# Mutating a nanobody against a Streptomyces tetratricopeptide repeat protein

The target was a tetratricopeptide repeat protein from Streptomyces, possibly a single domain of it.

Target sequence: MSEHVGAARQLAGLVLDLARILGPDHPDTLLTRQEHAWELGQAGEHAEAARLYSKLAADRARVNGADHVDTLVTRHAHALYLGQAGEHTEAARLLAELAADRARFLGADHPDTLLTRQEHAWELGQAGEHMEAARLYAELAADRARFLKPDHPNTLSLKKIPKP

Starting nanobody, numbered sequentially along the chain: DVQLVESGGGLVQPGGSLRLSCAASESISSTRLTAWYRQGPGEQRELVAVILSSGTIGYADSVKGRFTISRDNAKNMVYLLMSNLRPEDTAVYYCNRGKRGPWGQGTQVTVSS

A model of the two together, with the target as the first chain:
């Protein structure tokens, strides 16, 4: 815990230095902002981490494009830290949008698309939307069975499927 | 626990050159960033030059064209070649993994007429 606090403080300073030396949109500046936000989240500062990931996602979309892998990963982290901060309704909204975008960019059967749909359903459940969460889990299980063989570990069921 | 040790400082005349060395206890290629900072008398520590594992190199405006950062991965060394030195370059120079600390002892560079 204290190790992450120290790292976050040091990285905040480095972000400013690199923005001056390399420019604010430089890939290494953006990567350092990602490291800073991650260390804050690991230090328990979930709301602040979410805020930093929100800004970083917007900047990456502007610099690299909305369909760029770094943009999508950053949006994912933003939503996850919102959920960790207790903002489950907003996290669910962002994960729904991200799942739709990942399906469009990567494909409906892509592992990242399927994982995002799972996380969306989970956040809906945390937000009290239990009927909709159950519907999405059932739909996801059916889709996984269609895309993957039943003996794969990603096939959903009410009971955990043992590894082969 | 990367340890960085600075060396190569000294007294030089204006217009002179020095090469500073930063010895690392771990492989430089596994360290994303190595940076040189300096702190002049009564001043705050400032970033002077950076070299990243990606090959990216950056310089503060005050030293562009006069300073060159480089690395030797086989020797785990990062260098700062300082040319056309000026009195305002007088400072203790530190190398660091870019997290602003912990700081080593540094190496003194003094440029005087």
């Amino acid at each position: 815990m204290s190790e992450h606090v120290g790292a976050a403080r040091q990285l905040a300073g480095l972000v400013l230095d690199l923005a001056r030396i390399l420019g604010p949109d430089h890939p290494d500046t953006l990567l350092t902002r990602q490291e800073h936000a991650w260390e804050l989240g690991q230090a328990g500062e979930h709301a602040e981490a979410a805020r930093l990931y929100s800004k970083l996602a917007a900047d990456r979309a502007r610099v690299n494009g909305a369909d760029h892998v770094d943009t999508l990963v950053t949006r994912h982290a933003h939503a996850l830290y919102l959920g960790q901060a207790g903002e489950h309704t907003e996290a669910a909204r962002l994960l729904a949008e991200l799942a739709a975008d990942r399906a469009r960019f990567l494909g409906a059967d892509h592992p990242d698309t399927l994982l995002t749909r799972q996380e969306h359903a989970w956040e809906l459940g945390q937000a009290g939307e239990h009927m909709e969460a159950a519907r999405l889990y059932a739909e996801l299980a059916a889709d996984r069975a269609r895309f993957l063989k039943p003996d794969h570990p990603n096939t959903l069921s009410l009971k955990k499927i043992p590894k082969p | 626990d990367v340890q960085l040790v600075e060396s190569g400082g000294g007294l030089v005349q204006p217009g002179g050159s020095l090469r500073l060395s930063c010895a690392a206890s771990e492989s430089i290629s596994s360290t994303r960033l190595t940076a040189w900072y300096r702190q002049g008398p009564g001043e705050q520590r400032e970033l002077v030059a950076v070299i990243l594992s990606s090959g990216t190199i950056g310089y503060a405006d005050s030293v562009k064209g006069r300073f060159t950062i480089s690395r030797d991965n086989a020797k785990n060394m990062v260098y700062l070649l300082m040319s056309n030195l000026r009195p305002e370059d007088t400072a203790v120079y530190y190398c660091n993994r870019g997290k602003r600390g912990p700081w080593g002892q540094g190496t003194q560079v003094t440029v005087s007429s």

All structures and binding effects described here were computed, and none was measured.

## Design 1: L52R and I57V

Both mutations were in CDR2, where Leu52 rested against the target's Asp28 and Ile57 grazed its Leu22. The design ranked far worse than the starting sequence, which remained the parent. No reliable binding pose emerged. Arginine might seem a natural partner for aspartate, but binder Arg32, Ser54 and Thr56 already engaged Asp28, so it may have crowded them. The effect of I57V could not be separated.

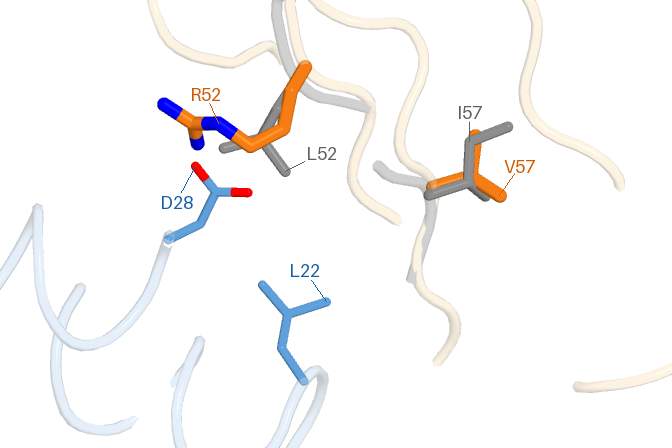
L52R and I57V near target Leu22 and Asp28, with the variant laid onto the parent's pose (old side chains gray, new ones orange, target residues blue). In every panel, a dashed line is a polar contact in that particular model; the text counts only contacts that most of the models share.

## Design 2: L33R

Leu33 in CDR1 lay against the target's helical Leu14. With arginine there, predicted binding was greatly reduced, and the mutation was dropped. The model could not place the nanobody with confidence. A long, charged side chain was probably a poor match for this hydrophobic patch.

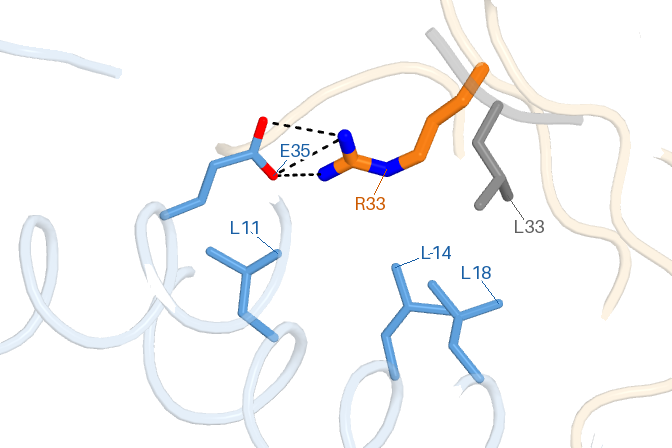
L33R with target Leu11, Leu14, Leu18 and Glu35.

## Design 3: R100K

Arg100 in CDR3 had no consistent contact with the target. Swapping it for lysine left predicted binding essentially unchanged, and the parent sequence stayed. Lys100 formed a salt bridge with target Glu3, but an ion pair exposed to water often contributes little, which may explain why it brought no advantage.

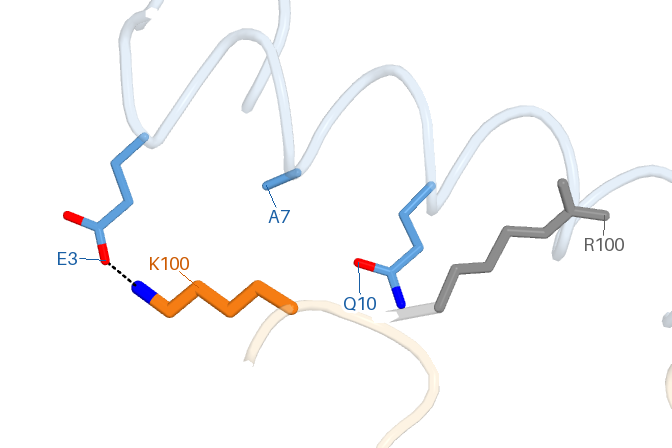
R100K with target Glu3, Ala7 and Gln10, the parent laid onto the new pose.

## Design 4: T56M

Thr56 in CDR2 packed against target Leu22 and the loop residue His26, and hydrogen-bonded to Asp28. The methionine design was much less likely to bind, by the model, and was discarded. It had no dependable pose. Methionine lacks threonine's hydroxyl and is longer, so it probably gave up the hydrogen bond while fitting the space badly.

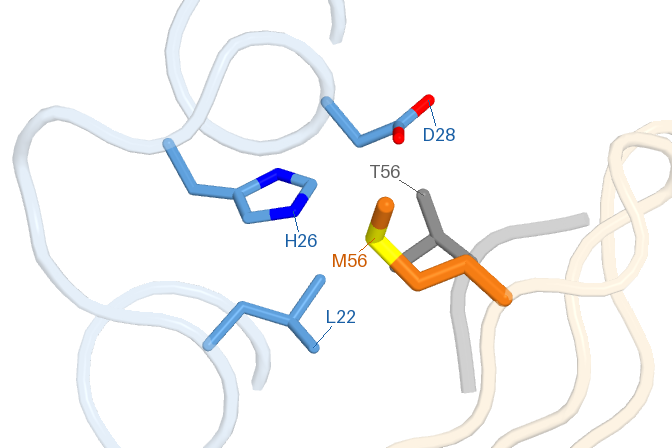
T56M with target Leu22, His26 and Asp28.

## Design 5: K99G

Lys99 in CDR3 only brushed the target's Gln10. Predicted binding improved with glycine, and this design became the parent sequence. Gly99 touched Gln10 just as lightly, so its own contacts did not explain the gain. Glycine may have allowed a more favorable loop shape, or removed a side chain that was costly to accommodate.

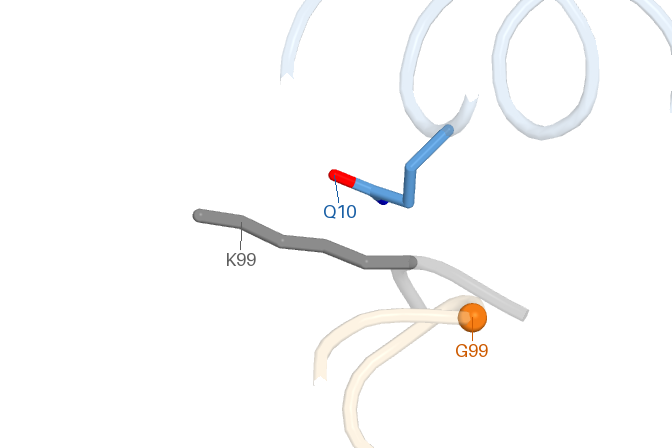
K99G with target Gln10.

## Design 6: T56S and Y59P

This pair altered CDR2 at Thr56, with its contacts to target Leu22, His26 and Asp28, and at Tyr59, which skimmed target Ile21. It ranked far below the parent sequence and was not kept. No convincing pose was found. Serine retains a hydroxyl but lacks threonine's methyl group for packing, while proline restricts the backbone and could have distorted the strand. Either or both may have been responsible.

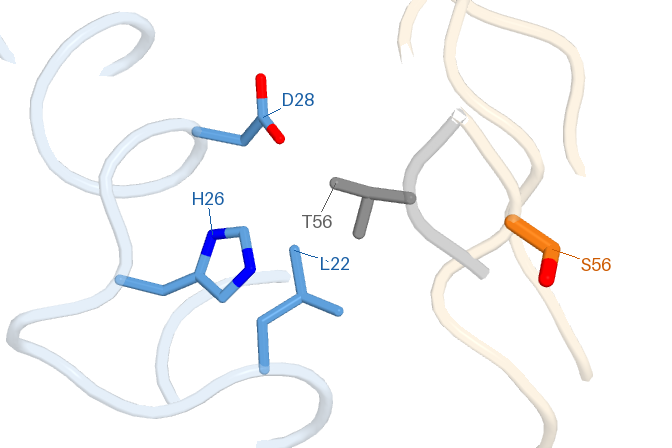
T56S with target Leu22, His26 and Asp28, the variant laid onto the parent's pose.

## Design 7: T34L and G101D

Neither Thr34 in CDR1 nor Gly101 in CDR3 touched the target consistently. The double mutant ranked better, and both mutations joined K99G in the parent sequence. Leu34 and Asp101 also made no steady contact, so the interface offered no direct explanation. An effect on the nanobody's own packing or loop shape was possible, though neither mutation was tested alone.

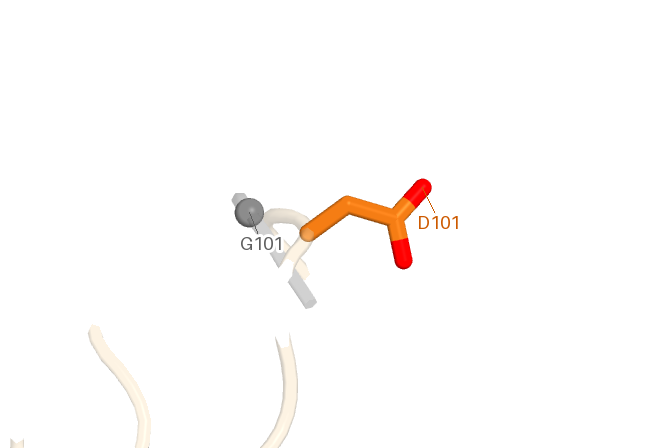
G101D, with no target residue close enough to be drawn.

## Design 8: R100G

In the current parent sequence, Arg100 packed against target Gln10. Replacing it with glycine reduced predicted binding, so arginine stayed. Gly100 barely reached Gln10. Since lysine had been tolerated earlier, the position seemed to benefit from a long, perhaps positively charged side chain. A run of glycines from 98 to 100 may also have left CDR3 too flexible.

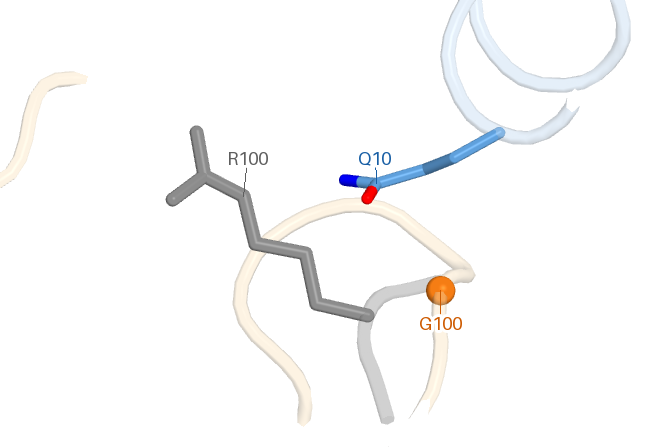
R100G with target Gln10.

## Design 9: L33Y and G99R

Leu33 in CDR1 now contacted both Leu14 and Leu18 of the target, while Gly99 in CDR3 grazed Gln10. By the model, this design was less likely to bind, and the parent sequence was retained.

Tyr33 kept both leucine contacts, packed against target Thr32, and hydrogen-bonded to Thr32 and Glu35. Arg99 lay against target Gly13 and formed a salt bridge with Asp17, which also gained a hydrogen bond from binder Tyr37. However, binder Arg32 lost its salt bridge to Asp28 and its hydrogen bond to Thr32. Tyrosine may have competed with Arg32 for this site, or Arg99 may have shifted the pose. The added contacts apparently did not repay what was disturbed.

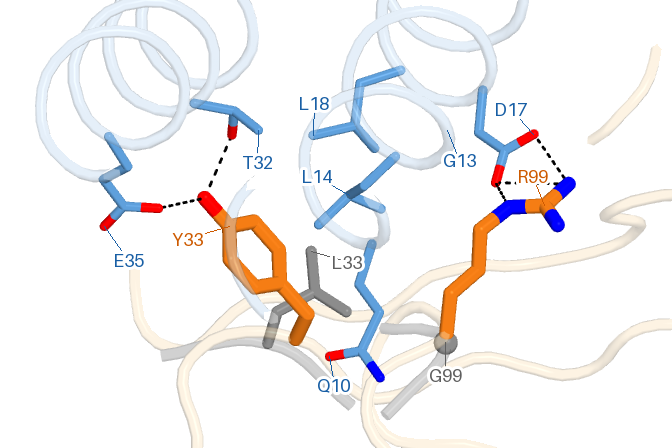
L33Y and G99R with target Gln10, Gly13, Leu14, Asp17, Leu18, Thr32 and Glu35.

## Design 10: L52I and G98Y

Leu52 in CDR2 sat against target Asp28, and Gly98 in CDR3 made a backbone hydrogen bond to target Gln10. The pair ranked worse and was set aside. Ile52 preserved the Asp28 contact, but Tyr98 lost the backbone bond and only brushed target Leu14. Binder Asp101 picked up a hydrogen bond to Gln10. These changes suggested that the bulky tyrosine had rearranged CDR3, making it the likelier cause.

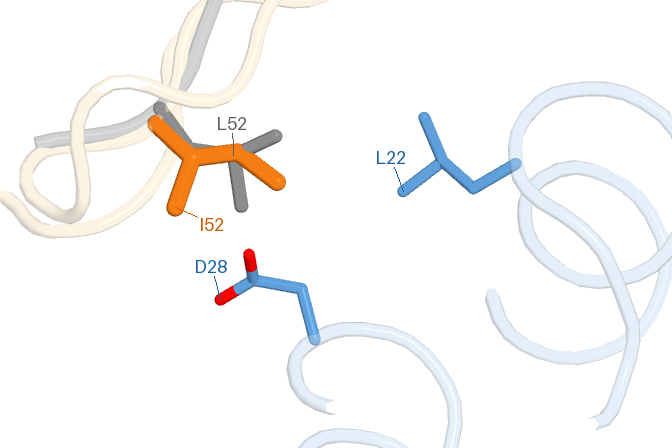
L52I with target Leu22 and Asp28.

## Design 11: V50Q and G99S

Val50 in CDR2 packed against target Leu18, and Gly99 in CDR3 lightly touched Gln10. Predicted binding fell sharply, and neither mutation was carried forward. The pose was too uncertain to assign contacts. Glutamine would have put a longer, polar side chain against a hydrophobic surface, and serine may have undone the benefit of glycine at 99.

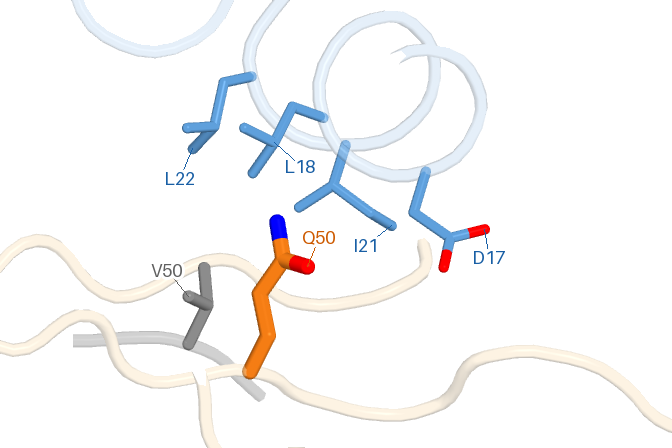
V50Q with target Asp17, Leu18, Ile21 and Leu22.

## Design 12: G98S and G99N

Both CDR3 glycines met target Gln10, Gly98 through a backbone hydrogen bond and Gly99 only marginally. Replacing them gave a design that ranked far worse, so the parent sequence stood. Ser98 lost the hydrogen bond and grazed target Leu11 and Leu14. Asn99 packed against Gln10 and hydrogen-bonded with it, partly through backbone atoms, while binder Arg100 lost its packing there. Glycine permits backbone angles that are difficult for other residues, and the loop may have relied on that freedom.

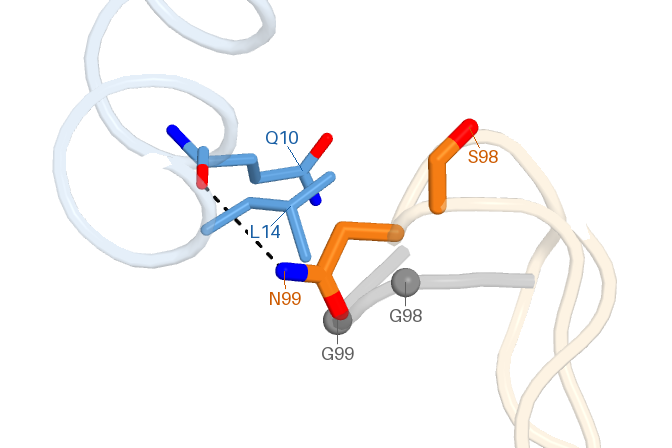
G98S and G99N with target Gln10 and Leu14.

## Design 13: G58E and Y59Q

In CDR2, Gly58 skimmed target Ile21 and Leu22, and Tyr59 skimmed Ile21. The model judged the double mutant far less likely to bind, and it was dropped. Glu58 packed against both target residues, Gln59 remained marginal, and binder Asp101 gained a hydrogen bond to Gln10. Meanwhile, binder Val50 lost Leu18, and Thr56 lost both its Leu22 packing and its bond to Asp28. Glutamate probably wedged CDR2 away and placed a charge against nonpolar side chains, although Y59Q may have contributed.

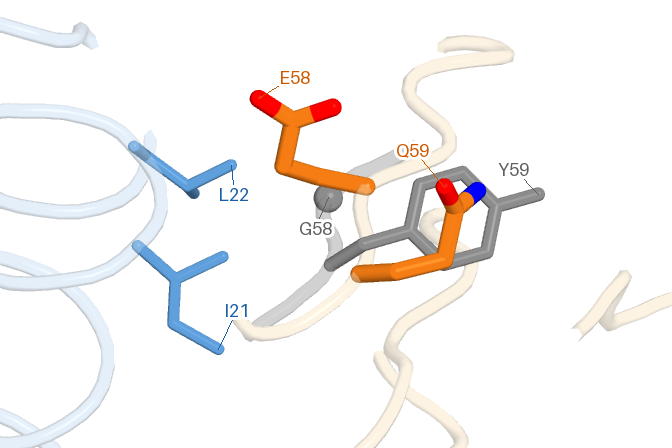
G58E and Y59Q with target Ile21 and Leu22.

## Design 14: R100K

This CDR3 mutation was repeated in the current parent sequence, where Arg100 rested on target Gln10. Again the ranking was about the same, and arginine was retained. Lys100 packed against Gln10 as well. Together with the loss seen for glycine, this suggested that either long, basic side chain could fill the role.

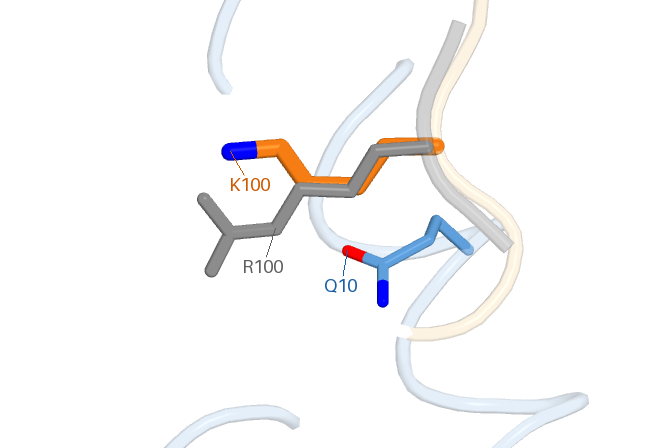
R100K with target Gln10.

## Design 15: L33V and L52I

Leu33 in CDR1 touched target Leu14 and Leu18, and Leu52 in CDR2 touched Asp28. Predicted binding was improved, and both mutations entered the parent sequence. Val33 kept only the Leu14 contact, while Ile52 stayed against Asp28, so added contacts did not account for the result. These beta-branched residues may have fitted more neatly or steadied their loops. Neither could be credited alone, but L52I's presence here supported G98Y as the liability in design 10.

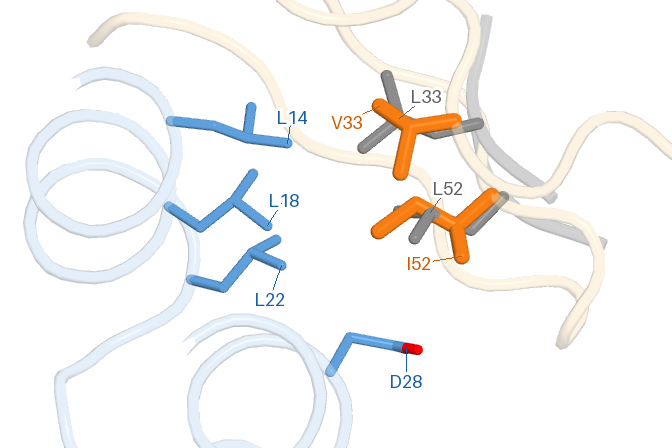
L33V and L52I with target Leu14, Leu18, Leu22 and Asp28.

## Design 16: G58M

Gly58 in CDR2 lay in light contact with target Ile21 and Leu22. With methionine, the design ranked far worse, and the parent sequence was kept. Met58 packed against both residues, but binder Val50 lost Leu18, as it had in design 13. Because a hydrophobic side chain on its own caused the same loss, bulk was the likely problem: glycine appeared to let CDR2 approach the helix closely.

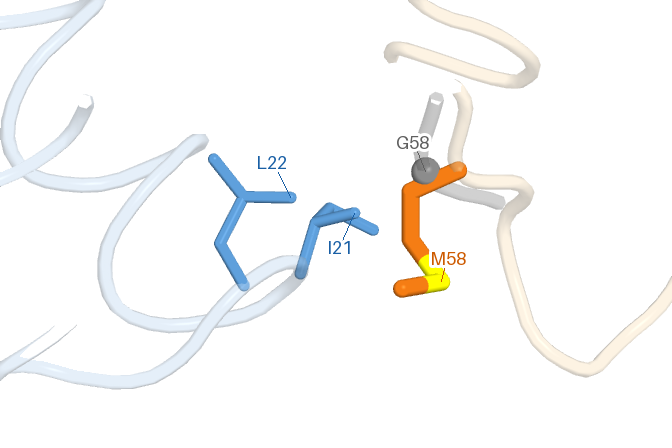
G58M with target Ile21 and Leu22.

## What the predictions favor for this target

The best sequence overall was design 15, carrying L33V, T34L, L52I, K99G and G101D. It ranked far better than the starting nanobody and had a confidently predicted interface.

Final sequence: DVQLVESGGGLVQPGGSLRLSCAASESISSTRVLAWYRQGPGEQRELVAVIISSGTIGYADSVKGRFTISRDNAKNMVYLLMSNLRPEDTAVYYCNRGGRDPWGQGTQVTVSS

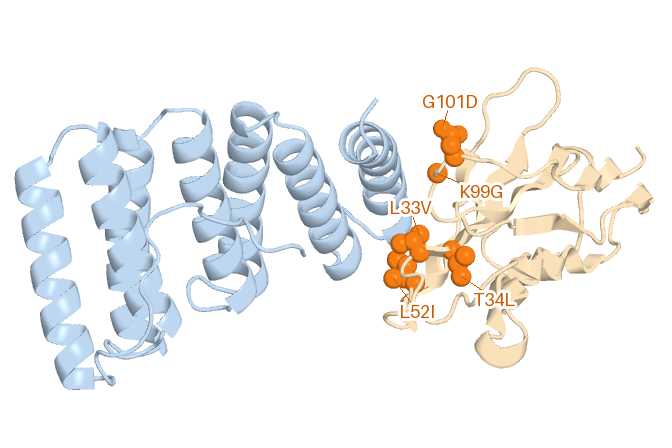
The whole final complex, with the target pale blue, the binder pale orange and the side chains that differ from the start as orange spheres.

The predictions favored a polar anchor around the target's Asp28. Binder Arg32 formed salt bridges with Asp28 and Glu35, hydrogen-bonded to Thr32 and packed against Leu31. Ser54 and Thr56 supplied hydroxyls to Asp28, with Thr56 also resting on Leu22 and His26. Arg32 and Ser54 were never mutated, so their importance was inferred from contacts.

Beside that anchor, the model favored modest aliphatic side chains on the binder: Val33 against Leu14, Val50 against Leu18, Ile52 against Asp28, and framework Leu47 against Asp17 and Ile21. Glycine was preferred at 58, 98 and 99, and arginine or lysine at 100 near target Gln10. Leu34 and Asp101 were favored as a pair, without steady contacts of their own.

The clearest changes to avoid, by these predictions, were arginine at 33, methionine at 56, bulk at 58 and glycine at 100. Arginine at 52 and glutamine at 50 were also suspect, though tested only in pairs. Designs that gained new contacts while losing those of Arg32, Val50 or Thr56 consistently ranked worse.